# Tuning a minibinder against dihydrofolate reductase

A lone arginine lies in a loop on this site, offering a positive charge beside a stretch of leucines, alanines and prolines. It belongs to dihydrofolate reductase from Candidatus Cloacimonas sp., the target of a 68-residue helical minibinder. All structures and binding outcomes here come from computation, and none has been measured.

Target sequence: MNPKIIVAMADDRVIGRDNEMPWHIPEDLAWFKQHTMGHPIIMGKETFLSLGAALPGRENVVLSRDQAFRAEKTIVLGSLQEAMRLYPNAFIIGGASIFTQALPMVNTMYITHIQAQIPGNIRFPEYDPAMWDVQVLKKLTSECGHRLIFCIYKRKVNENPETSSRGQHG

Starting binder: NPPTQEEIGKVVSKVLELFEELGIPFPHEGKSDNEILEIMKNSFQVHVILMDHDEELYKEFLEILKRQ

Here is the predicted structure of the unmutated complex.
């Protein structure tokens, strides 16, 4: 198994603004809880501090190079690679620098597309859509009026020379 | 249809008690319940903490916001 990214983004891949997200969408928070419950969650220190406490029912893994950093009900690790090796069924929940490190390492992303142009200076890293198969899992309009598209992105099969000799089946 | 001041105060108090139980600061000194509710409404932290720690309280909180 390989850890998965889970993220919500507005137009232009906006995922936040300075020290806070400029929107609150209960339907996405419920989707997040539903998919992450019972799984480890891997996050950067800044993301943990914005939450303020460990999320219940999930192993909370916080990435920090500060060996003195401690937080109640969490496991602190020094690198994303170590966390991914120890927690192969985990969800990677951010922030932007952690997503940037994780993107080349994951094969599955759960992305909620919030169809709204919302100002923000924190973005999910650019990714090449041609490298991913996309399936829409759910569509709805939030109480606040934003259209939400819940997608699963699966990285296309790698075409190594050895696997190419057996043909490309998808 | 608008929530009463008693209803607002009750929800605000419950959210503040949850934050206290979790050890998360929520400065509210000198603010009315309506001022505190507006801050909570716009706080990503409040929404996440409520959803994940007390979903029934979150439903109550959202209903109060919807009725405003």
């Amino acid at each position: 198994m390989n850890p998965k990214i889970i993220v919500a983004m507005a137009d232009d891949r906006v995922i936040g603004r300075d020290n806070e997200m400029p929107w609150h969408i209960p339907e996405d928070l419920a989707w997040f809880k539903q998919h992450t419950m019972g799984h480890p969650i891997i996050m950067g220190k800044e993301t943990f501090l914005s939450l303020g406490a460990a999320l219940p029912g999930r192993e909370n893994v916080v990435l920090s190079r500060d060996q003195a950093f401690r937080a109640e009900k969490t496991i602190v690790l020094g690198s994303l690679q170590e966390a991914m090796r120890l927690y192969p069924n985990a969800f990677i929940i951010g922030g932007a620098s952690i997503f940037t490190q994780a993107l080349p390492m994951v094969n599955t992303m759960y992305i909620t597309h919030i169809q709204a142009q919302i100002p923000g200076n924190i973005r999910f890293p650019e990714y090449d859509p041609a490298m991913w198969d996309v399936q829409v899992l759910k569509k709805l309009t939030s109480e606040c009026g934003h259209r939400l598209i819940f997608c699963i992105y699966k990285r296309k099969v790698n075409e190594n020379p050895e696997t190419s000799s057996r043909g490309q089946h998808g | 249809n608008p929530p009463t001041q008693e209803e607002i105060g009750k929800v605000v108090s419950k959210v503040l008690e949850l934050f206290e139980e979790l050890g998360i600061p929520f400065p509210h000194e000198g603010k009315s319940d309506n001022e505190i509710l507006e801050i909570m409404k716009n706080s990503f932290q409040v929404h996440v903490i409520l959803m994940d720690h007390d979903e029934e309280l979150y439903k109550e909180f959202l209903e109060i916001l919807k009725r405003q």

The binder's third helix supplies most of the initial contacts, including a salt bridge from its Asp52 to that arginine, target Arg58. Each round changes the best binder so far, called the parent sequence.

## Round 1: isoleucine 24 to serine, serine 43 to leucine

What happens when two loop positions trade polar and nonpolar character?

Prediction: The effect is strongly negative. Binder Ile24 packs against target Gly52 and Ala53, whereas serine only hydrogen-bonds to the Gly52 backbone, perhaps a poor exchange for nonpolar cover. Position 43 stays peripheral.

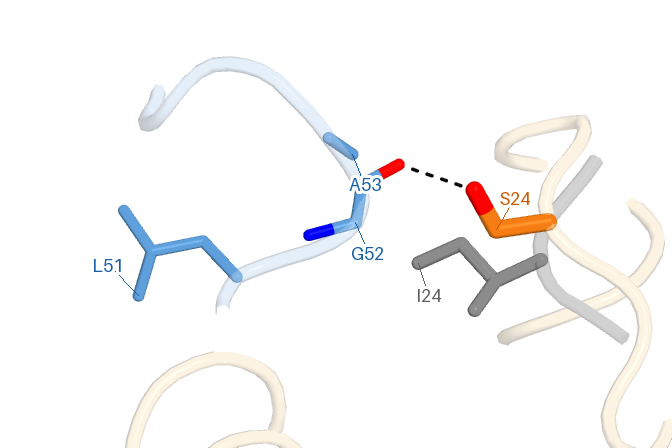
Isoleucine 24 to serine near target Gly52 and Ala53, with the old side chain gray, the new one orange and target residues blue. Only one of the repeated predictions is pictured each time, with dashes for its possible hydrogen bonds; the discussion ignores those that don't recur across predictions.

## Round 2: methionine 51 to phenylalanine, lysine 66 to glutamate

How do a ring in helix 3 and a charge reversal in helix 4 fare?

Prediction: They come out far behind, with no reliable docking. Flexible Met51 lies against target Leu29, Ala30 and Lys33, where a rigid ring may fit badly. Binder Glu66 could also repel nearby target Glu143.

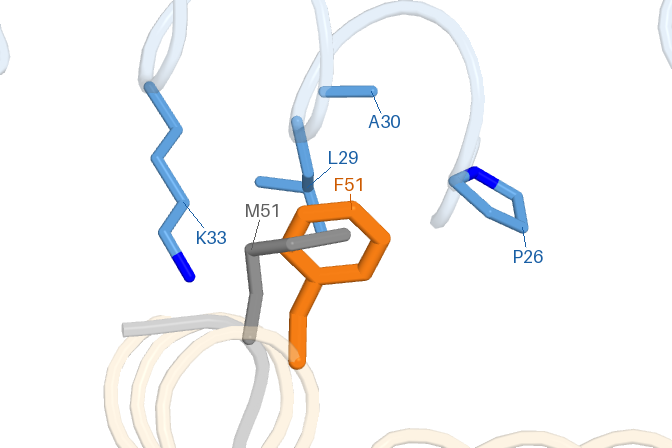
Methionine 51 to phenylalanine beside target Leu29, Ala30 and Lys33.

## Round 3: lysine 41 to tyrosine, methionine 51 to glycine

Does adding a ring while removing another side chain help?

Prediction: The pair is strongly deleterious, leaving placement uncertain. Binder Lys41 only grazes target His24, so suspicion falls on glycine, which strips away the methionine's packing and tends to loosen helices.

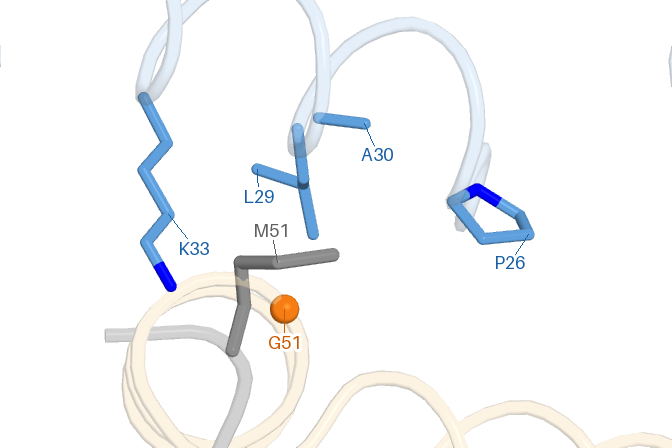
Methionine 51 to glycine beside target Leu29, Ala30 and Lys33.

## Round 4: lysine 41 to glutamate, asparagine 42 to leucine

What do these neighboring changes in helix 2 do?

Prediction: The variant comes out behind. Binder Asn42 hydrogen-bonds through its backbone to target His24, while Leu42 merely brushes target Met21. That bond needs no particular side chain, so a local shift may be responsible. Position 41 remains marginal.

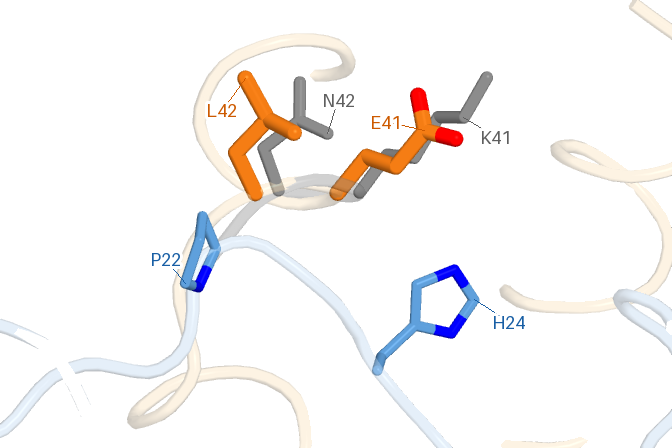
Lysine 41 to glutamate and asparagine 42 to leucine near target Pro22 and His24.

## Round 5: isoleucine 24 to valine, isoleucine 49 to threonine, aspartate 52 to threonine, leucine 62 to proline

What follows from changing a loop and two helices together?

Prediction: A large negative effect, with no dependable complex. Thr52 cannot form the salt bridge to target Arg58, and proline may disrupt helix 4 where binder Leu62 meets target Pro26. The other changes trim nonpolar bulk.

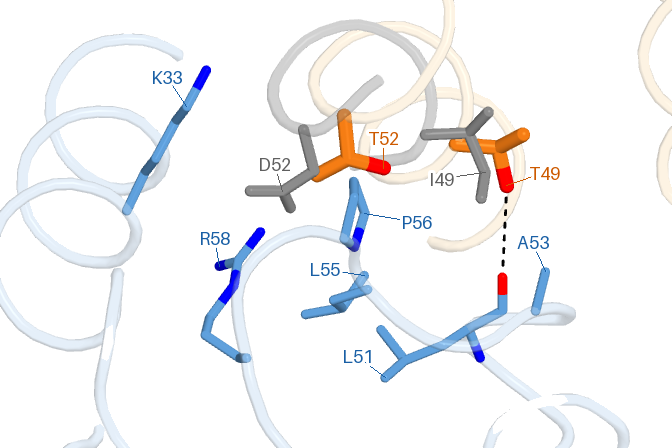
Aspartate 52 and isoleucine 49 to threonine near target Leu51, Leu55 and Arg58.

## Round 6: isoleucine 24 to tryptophan, leucine 62 to tyrosine

Do aromatic side chains suit these positions?

Prediction: Together they are deleterious. Binder Trp24 keeps target Ala53 but loses Gly52. Binder Tyr62 still meets target Pro26 and adds a hydrogen bond to the His24 backbone. Elsewhere, binder Met51 trades packing on target Lys33 for Pro26, and other contacts appear, so the contacts offer no clear explanation.

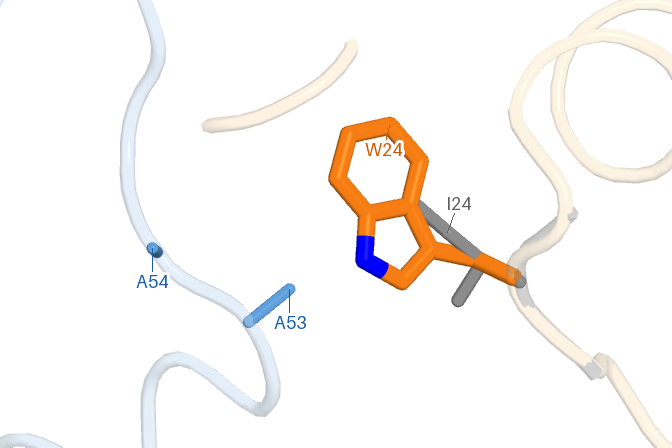
Isoleucine 24 to tryptophan, overlaid near target Ala53 and Ala54.

## Round 7: isoleucine 24 to serine, phenylalanine 44 to glutamine, glutamine 45 to phenylalanine, aspartate 52 to glutamine

How does this redistribution of polar groups fare?

Prediction: It falls far behind, without a trustworthy binding mode. Phe45 lacks the amide with which binder Gln45 can hydrogen-bond to the target's Leu51 backbone, and Gln52 offers target Arg58 no charge. Either loss could matter.

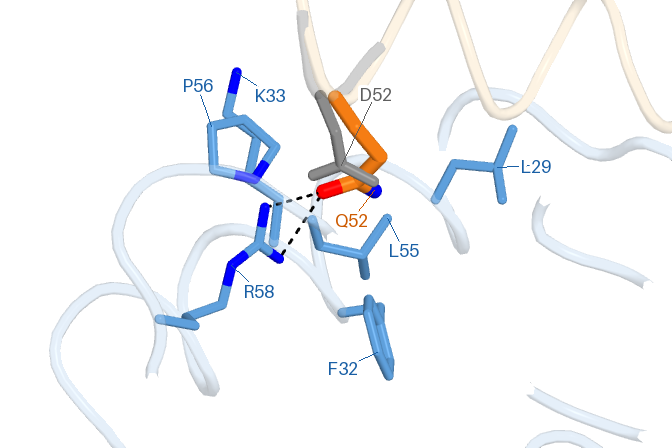
Aspartate 52 to glutamine near target Lys33, Leu55 and Arg58.

## Round 8: isoleucine 24 to valine, phenylalanine 44 to leucine, valine 48 to methionine, aspartate 52 to arginine

What about three nonpolar swaps and a charge reversal?

Prediction: The set is strongly deleterious, and docking is unresolved. Binder Arg52 would face target Arg58, probably replacing attraction with repulsion. Binder Met48 might also crowd target Leu51, where valine packs.

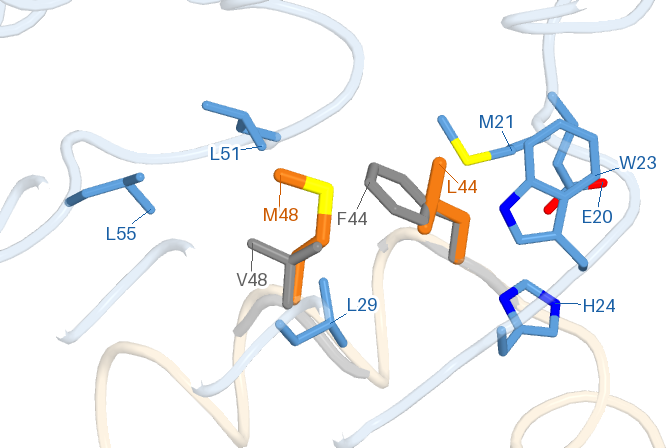
Phenylalanine 44 to leucine and valine 48 to methionine, overlaid near target Met21, Leu29 and Leu51.

## Round 9: phenylalanine 44 to serine, valine 48 to isoleucine, isoleucine 49 to proline, tyrosine 58 to phenylalanine

How does the binder respond to these changes in helices 3 and 4?

Prediction: The effect is sharply negative, with no convincing placement. Binder Ile49 hardly meets the target, but proline there may distort the helix that carries most contacts. The other changes alter side chains facing target Met21, Leu51 and Pro26.

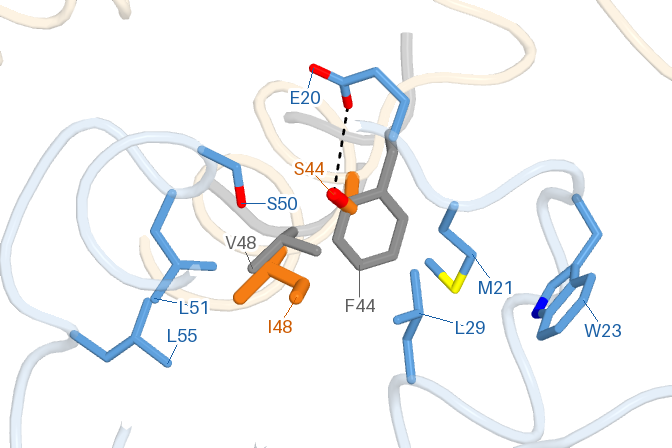
Valine 48 to isoleucine and phenylalanine 44 to serine near target Met21, Leu29 and Leu51.

## Round 10: glutamate 17 to lysine, histidine 53 to phenylalanine

What comes of a charge reversal in helix 1 and a different ring in helix 3?

Prediction: The pair is strongly beneficial and becomes the parent sequence. Binder Phe53 gives up histidine's hydrogen bond to the target's Ala54 backbone but keeps packing on Pro56, whose nonpolar ring plausibly favors phenylalanine. Binder Phe44 gains target Leu29, and binder Gln45 adds a hydrogen bond to the target's Ser50 backbone. Position 17 makes no steady contact, though it could contribute indirectly.

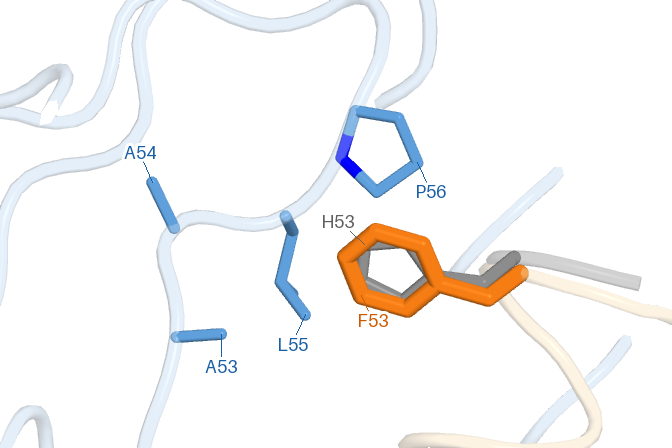
Histidine 53 to phenylalanine beside target Ala54 and Pro56.

## Round 11: isoleucine 24 to valine, serine 43 to lysine, glutamine 45 to tryptophan, aspartate 52 to serine

How do larger residues at 43 and 45 combine with smaller ones at 24 and 52?

Prediction: They come out far behind, with no credible docking. Tryptophan is unlikely to reproduce binder Gln45's hydrogen bonds to the target's Ser50 and Leu51 backbones, and serine removes the charge facing target Arg58.

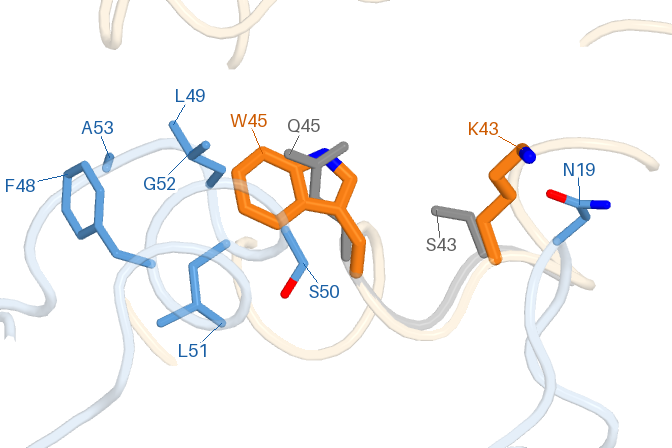
Glutamine 45 to tryptophan and serine 43 to lysine, overlaid near target Asn19, Ser50 and Leu51.

## Round 12: aspartate 52 to glycine, tyrosine 58 to phenylalanine

What does removing a carboxylate and a hydroxyl do?

Prediction: The effect is large and negative. Binder Phe58 still packs against target Pro26, but Gly52 loses both the salt bridge to target Arg58 and packing on Leu55 and Pro56. That makes glycine the likelier cause.

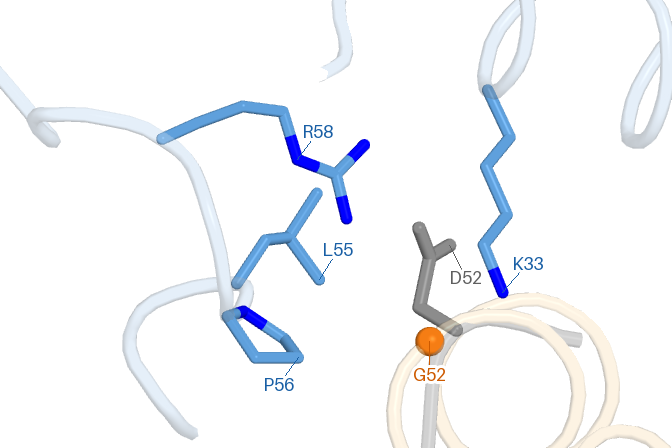
Aspartate 52 to glycine near target Leu55, Pro56 and Arg58.

## Round 13: methionine 51 to alanine, phenylalanine 53 to tyrosine, glutamate 55 to glycine, tyrosine 58 to phenylalanine

What if two side chains shrink and two rings swap?

Prediction: The combination is strongly deleterious. Binder Ala51 keeps target Leu29 but stops packing on Ala30 and Lys33, while Gly55 forfeits the salt bridge to Lys33. Binder Tyr53 hydrogen-bonds to the target's Ala54 backbone and binder Phe58 reaches Leu29, apparently too little compensation.

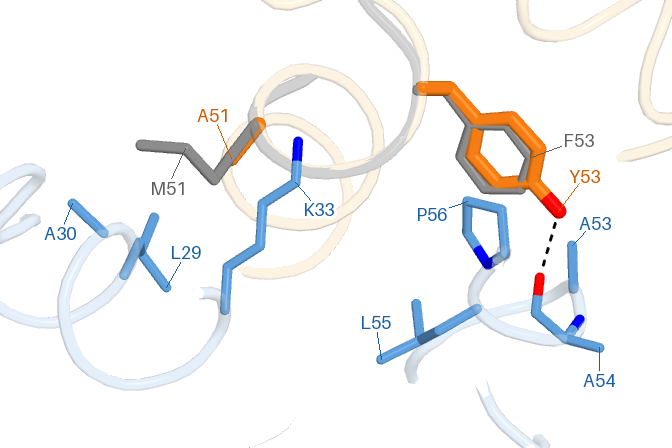
Methionine 51 to alanine and phenylalanine 53 to tyrosine near target Leu29, Lys33 and Pro56.

## Round 14: aspartate 52 to valine, tyrosine 58 to threonine

Do small branched residues suit these helical positions?

Prediction: The variant lands far behind, its placement uncertain. Valine cannot pair with target Arg58, threonine removes the ring against target Pro26, and neither favors a helix.

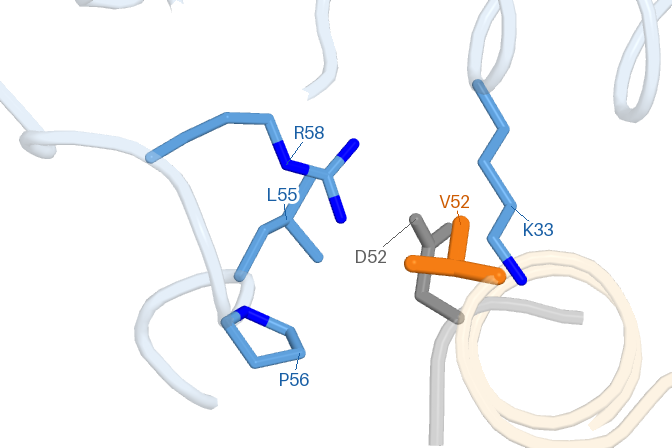
Aspartate 52 to valine near target Leu55, Pro56 and Arg58.

## Round 15: isoleucine 24 to arginine, phenylalanine 44 to tyrosine, histidine 47 to methionine, glutamate 55 to methionine

What happens with these changes across the binding face?

Prediction: They are strongly deleterious, and the binder docks differently. Its Tyr44 moves from target Met21 and Leu29 to a patch including His113, while its Met47 and Met55 meet target Pro129 and Val134. Losing the original contacts with target His24 and Lys33 may encourage the move.

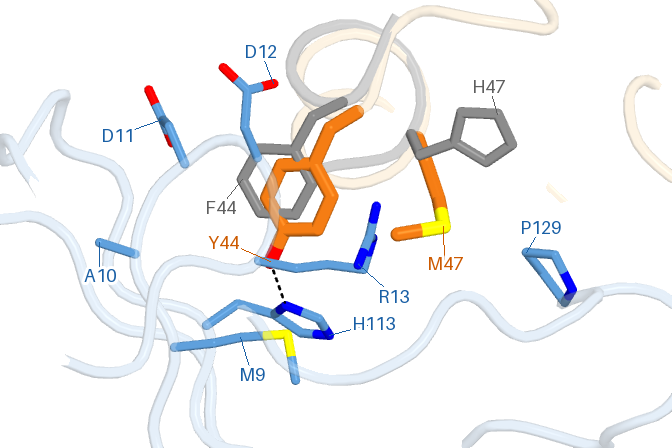
Phenylalanine 44 to tyrosine and histidine 47 to methionine, overlaid near target Met9, His113 and Pro129.

## Round 16: proline 2 to lysine, proline 27 to aspartate, phenylalanine 44 to alanine, aspartate 52 to glutamate

How do two charged loop residues combine with a smaller 44 and a longer 52?

Prediction: The set comes out ahead and becomes the parent sequence. Binder Glu52 keeps the salt bridge to target Arg58 and packing on Leu55, trading Pro56 for Lys33. Its extra reach may suit these basic neighbors. Binder Ala44 loses target Leu29 but still meets Met21, so a ring seems dispensable there. Neither loop position makes steady contact, and no change can be credited alone.

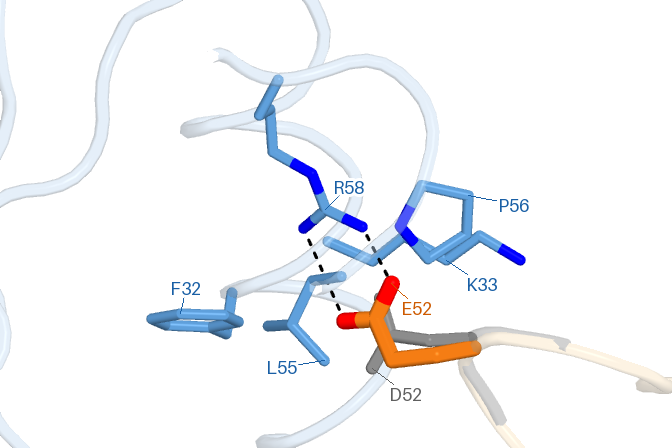
Aspartate 52 to glutamate near target Lys33, Leu55 and Arg58.

## Round 17: alanine 44 to phenylalanine, glutamate 52 to tryptophan, phenylalanine 53 to isoleucine, lysine 66 to asparagine

What does rearranging the aromatics and removing two charges do?

Prediction: The effect is strongly negative. Binder Trp52 packs against target Phe32, Lys33, Leu55 and Arg58, binder Phe44 adds target Leu51, and binder Ile53 retains target Pro56. However, the salt bridges from binder Glu52 to target Arg58 and binder Lys66 to target Glu143 disappear. Extra packing seems a poor substitute.

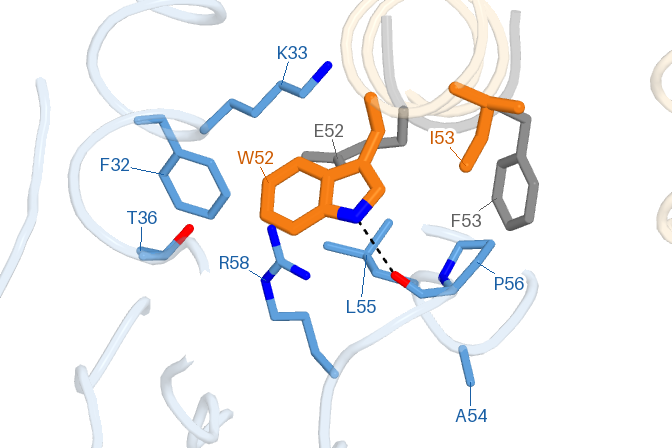
Glutamate 52 to tryptophan and phenylalanine 53 to isoleucine near target Phe32, Pro56 and Arg58.

## Round 18: alanine 44 to serine, glutamine 45 to arginine, isoleucine 49 to glutamate, methionine 51 to leucine

How does a more polar helix 3 fare?

Prediction: It comes out far behind. Binder Arg45 hydrogen-bonds to the target's Leu49 and Ser50 backbones, but neither it nor binder Val48 now packs on target Leu51. Binder Ser44 loses target Met21, binder Leu51 misses target Ala30, and binder Glu49 stays peripheral. Thinner nonpolar packing is a plausible cause.

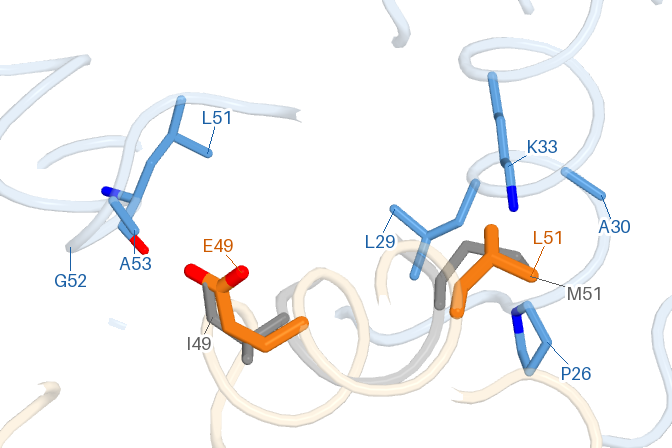
Methionine 51 to leucine and isoleucine 49 to glutamate near target Leu29, Ala30 and Leu51.

## What this target wants

The best design comes from round 16 and is predicted to bind far better than the start, with a confidently modelled interface. It carries Lys17 and Phe53 from round 10, plus Lys2, Asp27, Ala44 and Glu52.

Final binder: NKPTQEEIGKVVSKVLKLFEELGIPFDHEGKSDNEILEIMKNSAQVHVILMEFDEELYKEFLEILKRQ

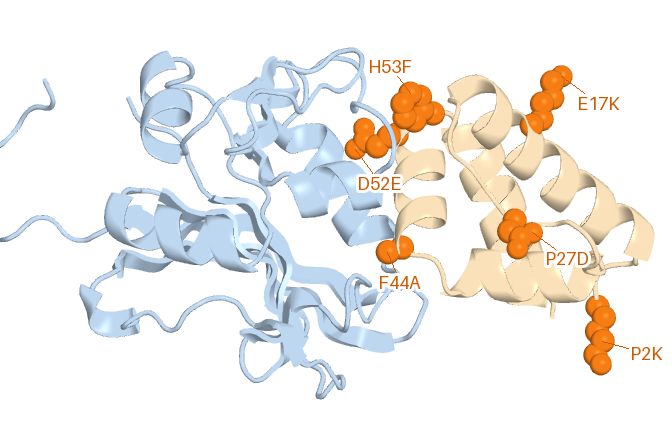
The final complex, with the target pale blue, the binder pale orange and changed side chains as orange spheres.

Although changes were always tested in groups, the predictions consistently favor an acid at binder position 52 facing target Arg58. Binder Glu55 and Lys66 add salt bridges to target Lys33 and Glu143.

Around these charges, they favor nonpolar packing: binder Met51 on target Leu29 and Ala30, Phe53 on target Pro56, Val48 on target Leu51, Ile24 on target Gly52 and Ala53, and Tyr58 and Leu62 on target Pro26. Binder Gln45 supplies hydrogen bonds to the target backbone, binder Asn42 and His47 meet target His24, and alanine appears sufficient at position 44.

The predictions disfavor combinations that remove the acid at 52, replace Met51, put proline or glycine into the contacting helices, or trade salt bridges for bulk.